Interviewer: The target is large ribosomal subunit protein uL29 from Trichormus variabilis. Its helices and loops mix charged side chains and glutamines with scattered hydrophobic ones. How does an antibody grip a surface that water suits so well?

The target sequence: MPLPKISEARELSDERLVEEITAVKKQLFQLRLQKATRQLDKPHQFRHARHRLAQLLTVEGERKRAAATQSPQE

The starting Fv: VH: QVQLVQSGAELKKPGASVKLSCKASGYTYTYSSFSWVKQATGQGLEWIGEIYLYDGDTYYNEKFKGRATLTADKSTSTAYMELRSLRSEDSAVYFCARRYPGLPFDIWGTGTTVTVSS VL: DIQMTQSPSSLSASVGDRVTITCKASDHIYGSLAWYQQKPGQAPRLLISGASSLKTGVPSRFSGSGTGKDYTLTISSLQPEDFATYYCQQYLSNPRTFGGGTKVEIK

Folding the sequences together gives this model.
Amino acid sequence: MPLPKISEARELSDERLVEEITAVKKQLFQLRLQKATRQLDKPHQFRHARHRLAQLLTVEGERKRAAATQSPQE
Amino acid sequence: QVQLVQSGAELKKPGASVKLSCKASGYTYTYSSFSWVKQATGQGLEWIGEIYLYDGDTYYNEKFKGRATLTADKSTSTAYMELRSLRSEDSAVYFCARRYPGLPFDIWGTGTTVTVSS
Amino acid sequence: DIQMTQSPSSLSASVGDRVTITCKASDHIYGSLAWYQQKPGQAPRLLISGASSLKTGVPSRFSGSGTGKDYTLTISSLQPEDFATYYCQQYLSNPRTFGGGTKVEIK
Repeated sequence: MPLPKISEARELSDERLVEEITAVKKQLFQLRLQKATRQLDKPHQFRHARHRLAQLLTVEGERKRAAATQSPQE
Repeated sequence: QVQLVQSGAELKKPGASVKLSCKASGYTYTYSSFSWVKQATGQGLEWIGEIYLYDGDTYYNEKFKGRATLTADKSTSTAYMELRSLRSEDSAVYFCARRYPGLPFDIWGTGTTVTVSS
Repeated sequence: DIQMTQSPSSLSASVGDRVTITCKASDHIYGSLAWYQQKPGQAPRLLISGASSLKTGVPSRFSGSGTGKDYTLTISSLQPEDFATYYCQQYLSNPRTFGGGTKVEIK
């Protein structure tokens, strides 16, 4: 199963990025629970979700840094 | 932002087959699954099965195994359900619904009414 | 398979009432419980995931609670638009299973 591409995360609006980060965090919690209860049918989904979260957080960090350099308010 | 557009109402005779479609518009995440849910008139919701868009893998409710077939076209983000050997008790609204792995259904189609009459 | 038993099957209430709907799982589902609202002629709408987490855009008068096998949906002050059928659903394991529904009607 191919890993998700960071380019998909970069296409998200700021609002959608926040929503996706929240959704993937909930997804990871549920996948851990399914693994712990032996209900997880597709173990690679956990690894895939971790990679996607890392990518979303990377894009979030890039945008925060870009905003800080373009609009210093102090 | 994402909509699930379902195919139109179907009128069928007992013993026939029907193939329903569900297209995700504005949909960009290929690792979601599509499920099909039956609701007969005045009845509750019953999960039929699901298909993962990225690999075509399927899971079926035992009640529908052997009669329902789920397929998908990743290039068009369209899921299909074929229901064979229709009976009058198959008359229902059939919803498609989307979820991320591990999460509940966050987006639902508007449903397709299937009527099976002798 | 995990069966979901929902009660009551129907109730009559007035605008402003506090409404509580219960859902019992036949086995522990560890909070893997969603609540949906369905109005006549419409698709279900997700209200709550994880037993207690409201979906964005859902009014704060809706709340969910519970652990293990026993879960509740509460509407703190019923509004005219809340007259609908409510379903619980477990999503811990396949097959995904729904409660039988609770129809909330005008008194």

Designer: It has to cover the nonpolar parts while giving buried polar groups a partner. Nothing here is measured in a lab; structures and outcomes alike are computed. Numbering is sequential along each chain. Antibody residues are marked heavy or light, and all others are the target's.

Interviewer: Heavy Y59 in CDR-H2 rests on D41 and K42, and light S53 in CDR-L2 hydrogen-bonds to K26. Is a variant with heavy Y59D and light S53P preferred over the start?

Designer: Neither is predicted to bind better, so the start remains the running best. The aspartate sits near like-charged D41, the proline has no lasting contact, and heavy Y54 loses its bond to H44. Those contacts seem dispensable.

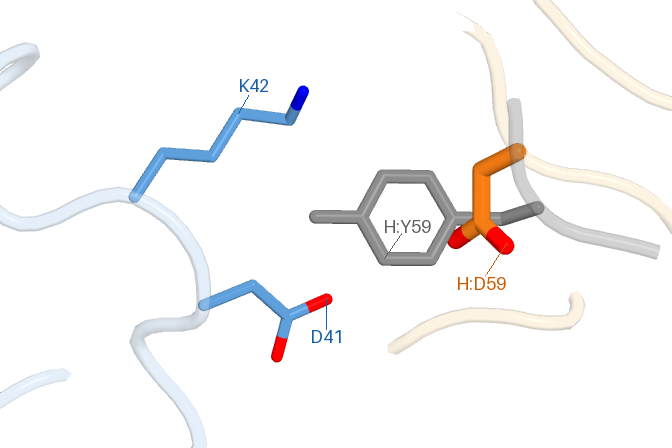
Heavy Y59D beside D41 and K42, with the old side chain gray, the new one orange and target residues blue. Only one of the repeated predictions is pictured each time, with dashes for its possible hydrogen bonds; the discussion ignores those that don't recur across predictions.

Interviewer: Heavy Y31 in CDR-H1 touches M1 and H48 and bonds to P2's backbone; framework residue light S49 grazes K26. Is heavy Y31R with light S49R better, worse or a tie?

Designer: Worse, with no reliable pose predicted. Two added positive charges may sit badly on a target rich in lysine and arginine.

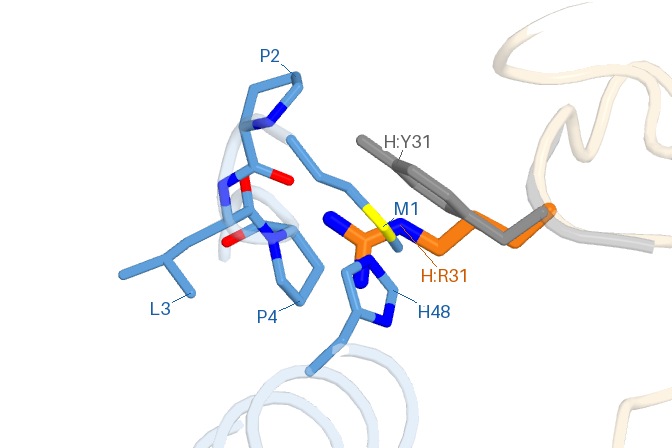
Heavy Y31R, overlaid on the earlier pose, near M1, P2 and H48.

Interviewer: Heavy Y29 in CDR-H1 lies against R52, and light S32 in CDR-L1 bonds to Q30. Does binding drop with heavy Y29F and light S32I?

Designer: Yes, predicted binding falls, and the pose is uncertain. Both mutations remove a hydroxyl, and isoleucine branches close to the backbone, but I can't separate their effects.

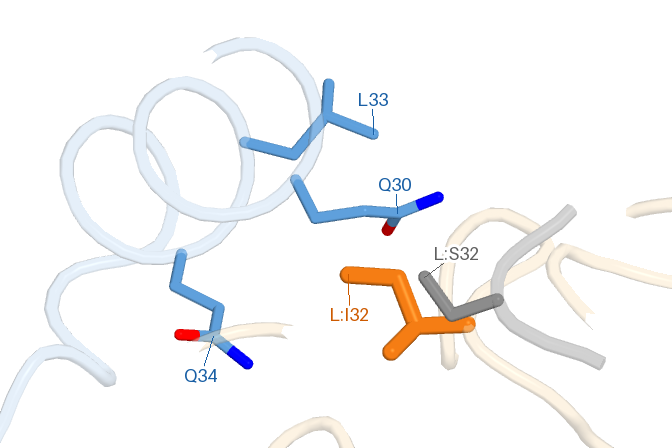
Light S32I near Q30, L33 and Q34.

Interviewer: Light L92 in CDR-L3 touches L33 and Q39, and its backbone bonds to Q34. Is light L92Y preferred, paired with heavy Y29L at the R52 contact?

Designer: No, the running best is expected to bind better. Without a trustworthy pose, the cause stays open; tyrosine's hydroxyl might lack a partner.

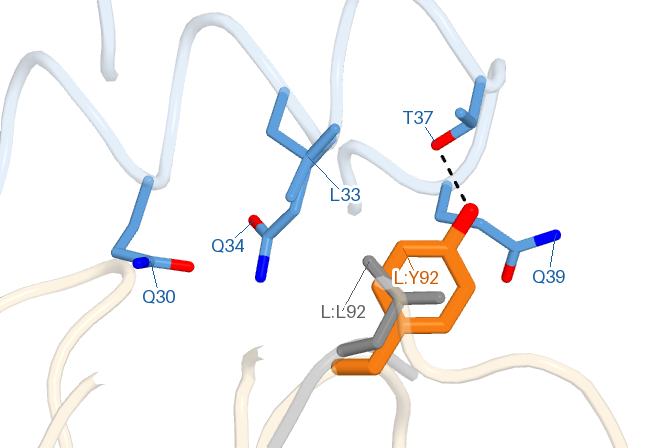
Light L92Y near L33, Q34, T37 and Q39.

Interviewer: Light S93, also in CDR-L3, touches Q39. How would you tag light S93R alone?

Designer: A predicted tie, so it isn't kept. Arginine still lies against Q39, while heavy Y27 gains L12 and heavy Y59 loses D41. The new charge finds no salt bridge, which may explain the indifference.

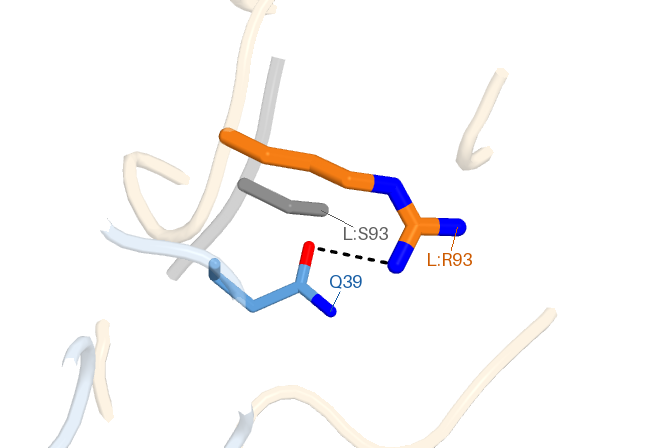
Light S93R beside Q39.

Interviewer: Heavy D57 in CDR-H2 forms a salt bridge with K42, and heavy Y100 in CDR-H3 touches and bonds to E20. Do heavy D57Q and heavy Y100P weaken binding?

Designer: Yes, in the prediction, and no pose is dependable. Glutamine gives up the charge pair, and proline drops the hydroxyl and constrains the loop; either could hurt.

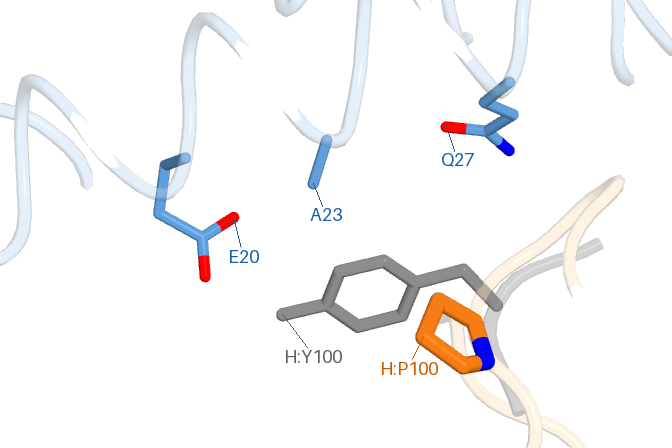
Heavy Y100P, overlaid on the earlier pose, near E20, A23 and Q27.

Interviewer: Heavy R99 in CDR-H3 has no stable contact, while light L92 meets L33, Q34 and Q39. Would heavy R99G with light L92F be preferred?

Designer: Yes, it is predicted to bind better and becomes the running best. Phenylalanine keeps those contacts and adds T37, plausibly covering more surface without tyrosine's hydroxyl. Glycine makes no steady contact but may let its loop resettle: heavy Y52 and heavy Y54 now reach H48. Either mutation could be responsible.

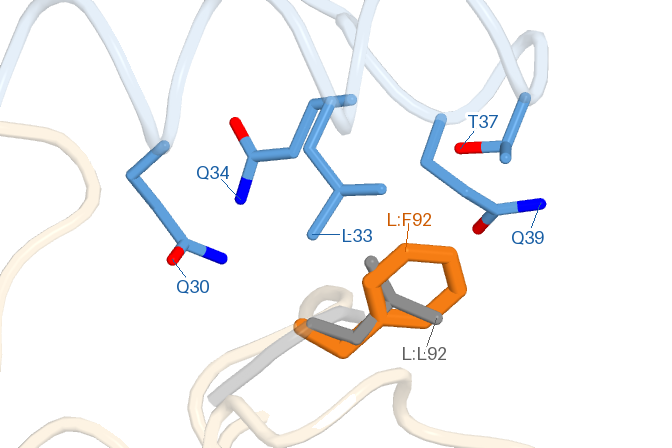
Light L92F among L33, Q34, T37 and Q39.

Interviewer: Heavy D55 in CDR-H2 now bonds to H44, and heavy L103 in CDR-H3 lies on K26 and Q27. What's the tag for heavy D55N with heavy L103I?

Designer: Much worse, by prediction, with no reliable pose. The mutations look conservative, but losing a charge or moving a branch point may upset a close fit.

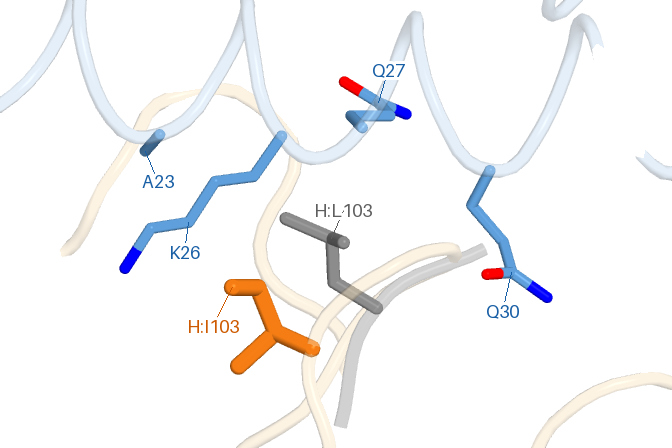
Heavy L103I near A23, K26, Q27 and Q30.

Interviewer: In CDR-H1, heavy Y27 touches L12 and bonds to R52, while heavy Y31 covers P4, H48 and R52. Does binding fall with heavy Y27L and heavy Y31F?

Designer: No, predicted binding stays level, and neither is kept. Leucine loses its hold, while phenylalanine retains the same partners. That suggests the ring at heavy 31 matters more than its hydroxyl here.

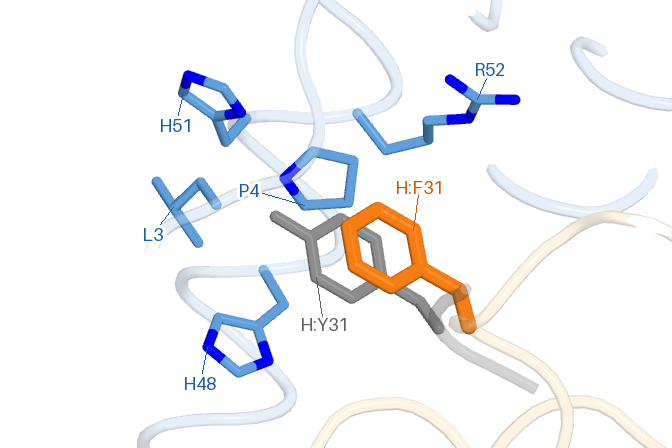
Heavy Y31F against P4, H48 and R52.

Interviewer: Heavy L103 sits on K26 and Q27; light F92 meets L33, Q34, T37 and Q39. Would heavy L103F with light F92P be favored?

Designer: No, it is predicted to be far weaker, with no convincing pose. Proline removes the ring and restricts a backbone that bonds to Q34, while phenylalanine may crowd the helix.

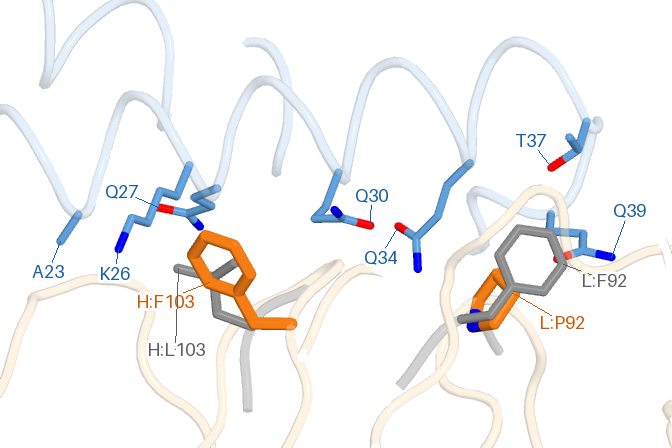
Light F92P and heavy L103F near K26, Q27, Q30, Q34, T37 and Q39.

Interviewer: Light S32 still bonds to Q30, and light F92 covers L33, T37 and Q39. Better, worse or tie for light S32D with light F92V?

Designer: Far worse in the prediction, and the pose is unresolved. Valine probably covers too little, and aspartate may put an unpaired charge beside L33.

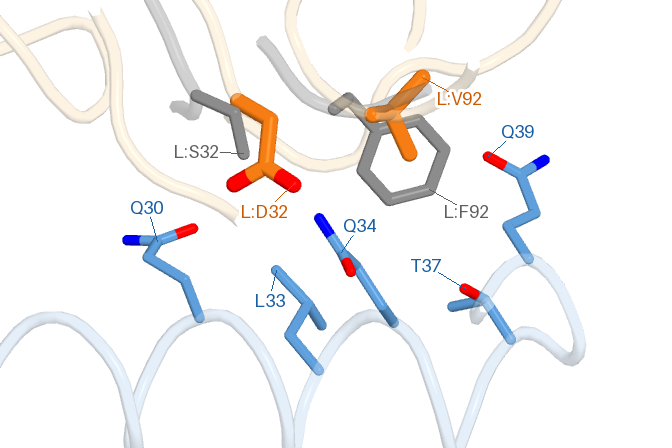
Light F92V and light S32D near Q30, L33, Q34, T37 and Q39.

Interviewer: Heavy F105 in CDR-H3 has no lasting target contact. Does heavy F105P lower binding?

Designer: No, predicted binding rises, and this becomes the running best. Proline has no lasting contact either, so I infer it acts through loop shape. Heavy Y31 trades H48 for V24 and a bond to Q27, and heavy Y54 bonds to Q45, while heavy Y52 and heavy D55 lose their histidine bonds.

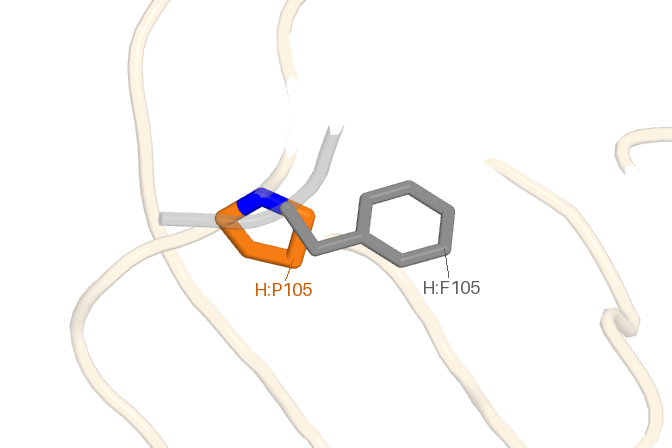
Heavy F105P, with no target residue close enough to draw.

Interviewer: Heavy Y29 now bonds to R16 and lies against E20. Is heavy Y29L alone preferred?

Designer: Neither has a predicted edge, so tyrosine stays. Leucine only brushes L12, R16 and E20, and heavy Y100 loses its bond to R16. This hints that light L92Y caused the earlier paired loss, although the pose has since shifted.

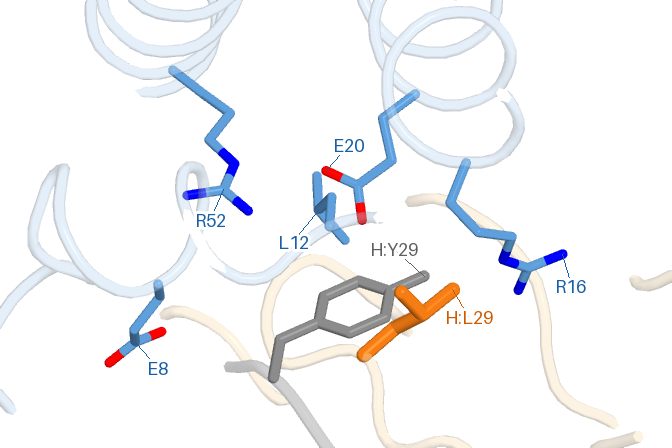
Heavy Y29L near L12, R16 and E20.

Interviewer: Heavy Y100 bonds to R16 and touches E20 and A23; light S93 skims Q39. How do you tag heavy Y100H with light S93R?

Designer: Better, as predicted, and both are carried forward. Histidine settles on A23, V24 and Q27 and bonds to Q27; a compact polar ring seems to suit that mixed patch. Arginine rests on Q39, and heavy Y29 and heavy T30 reach E8. Light S93R alone tied, which points toward histidine, though that was on another background.

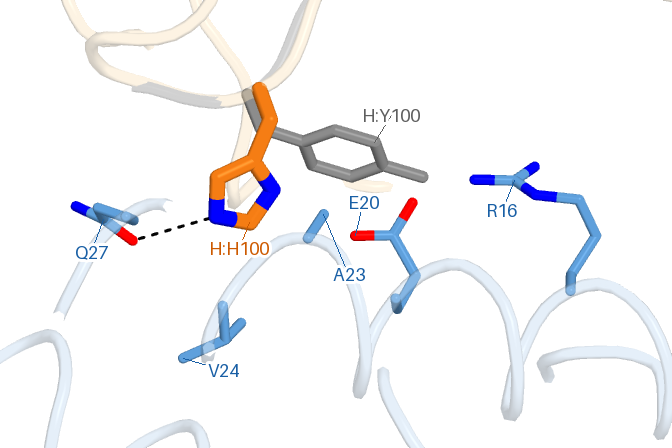
Heavy Y100H near R16, E20, A23, V24 and Q27.

Interviewer: Heavy Y27 now just grazes R16, and heavy T58 in CDR-H2 bonds to K42 through its backbone. Does binding decline with heavy Y27V and heavy T58D?

Designer: No, it is expected to hold level, so neither stays. Aspartate keeps the backbone bond and adds a salt bridge to K42; valine makes no steady contact. Heavy Y29 swaps E20 and R52 for R16. That may offset the bridge, or water may screen the charges.

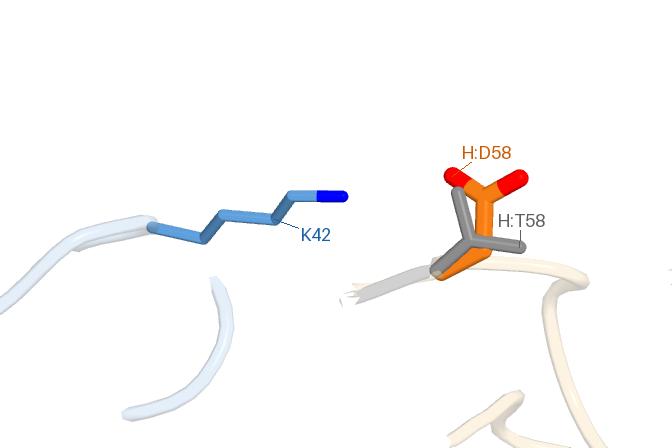
Heavy T58D beside K42.

Interviewer: With heavy Y27 grazing R16 and light S32 bonded to Q30, would heavy Y27T and light S32L be preferred?

Designer: Yes, predicted binding improves, and both are kept. Threonine has no steady contact, but leucine nestles against F29, Q30 and L33, and the backbones of heavy G102 and light Y91 bond to Q30. Leucine probably covers a hydrophobic patch while Q30 stays satisfied. The earlier isoleucine differs in shape, partner mutation and background, so hydrophobicity alone may not suffice.

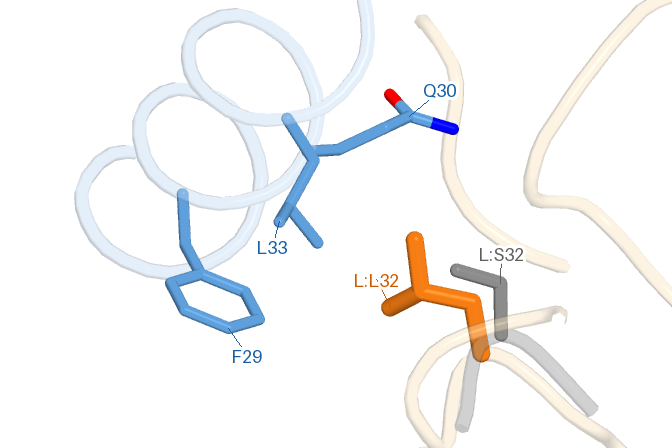
Light S32L against F29, Q30 and L33.

Interviewer: Which design is best overall?

Designer: That one, with heavy Y27T, R99G, Y100H and F105P, and light S32L, L92F and S93R. It is predicted to bind far better than the start, with a confidently modelled interface.

Its sequence: VH: QVQLVQSGAELKKPGASVKLSCKASGTTYTYSSFSWVKQATGQGLEWIGEIYLYDGDTYYNEKFKGRATLTADKSTSTAYMELRSLRSEDSAVYFCARGHPGLPPDIWGTGTTVTVSS VL: DIQMTQSPSSLSASVGDRVTITCKASDHIYGLLAWYQQKPGQAPRLLISGASSLKTGVPSRFSGSGTGKDYTLTISSLQPEDFATYYCQQYFRNPRTFGGGTKVEIK

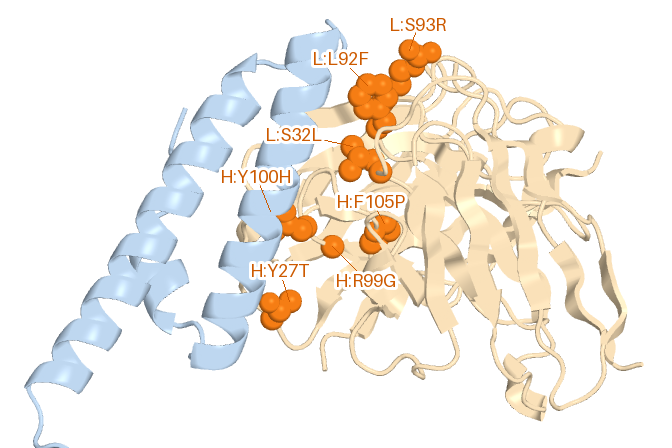
The final complex, with the target pale blue, the binder pale orange and side chains changed from the start as orange spheres.

Interviewer: What does this target want from a binder?

Designer: The predictions favor nonpolar cover around L33: leucine at light 32 and phenylalanine at light 92, whose backbone bonds to Q34. Along the same helix, they favor histidine at heavy 100 for Q27, leucine at heavy 103 against A23 and K26, and backbone partners for Q30. Glycine at heavy 99 and proline at heavy 105 may shape that loop. Elsewhere, rings at heavy 31 and 54 cover P4 and its surroundings, and aspartates at heavy 55 and 57 bond to H44, Q45 and H48. Heavy 27 tolerates several side chains, and another salt bridge to K42 brings no evident gain.

The predictions disfavor variants that put tyrosine, proline or valine at light 92, put isoleucine or aspartate at light 32, put arginine at heavy 31 or proline at heavy 100, replace heavy L103, or neutralize those aspartates. All of these come from paired mutations, so each warning is provisional.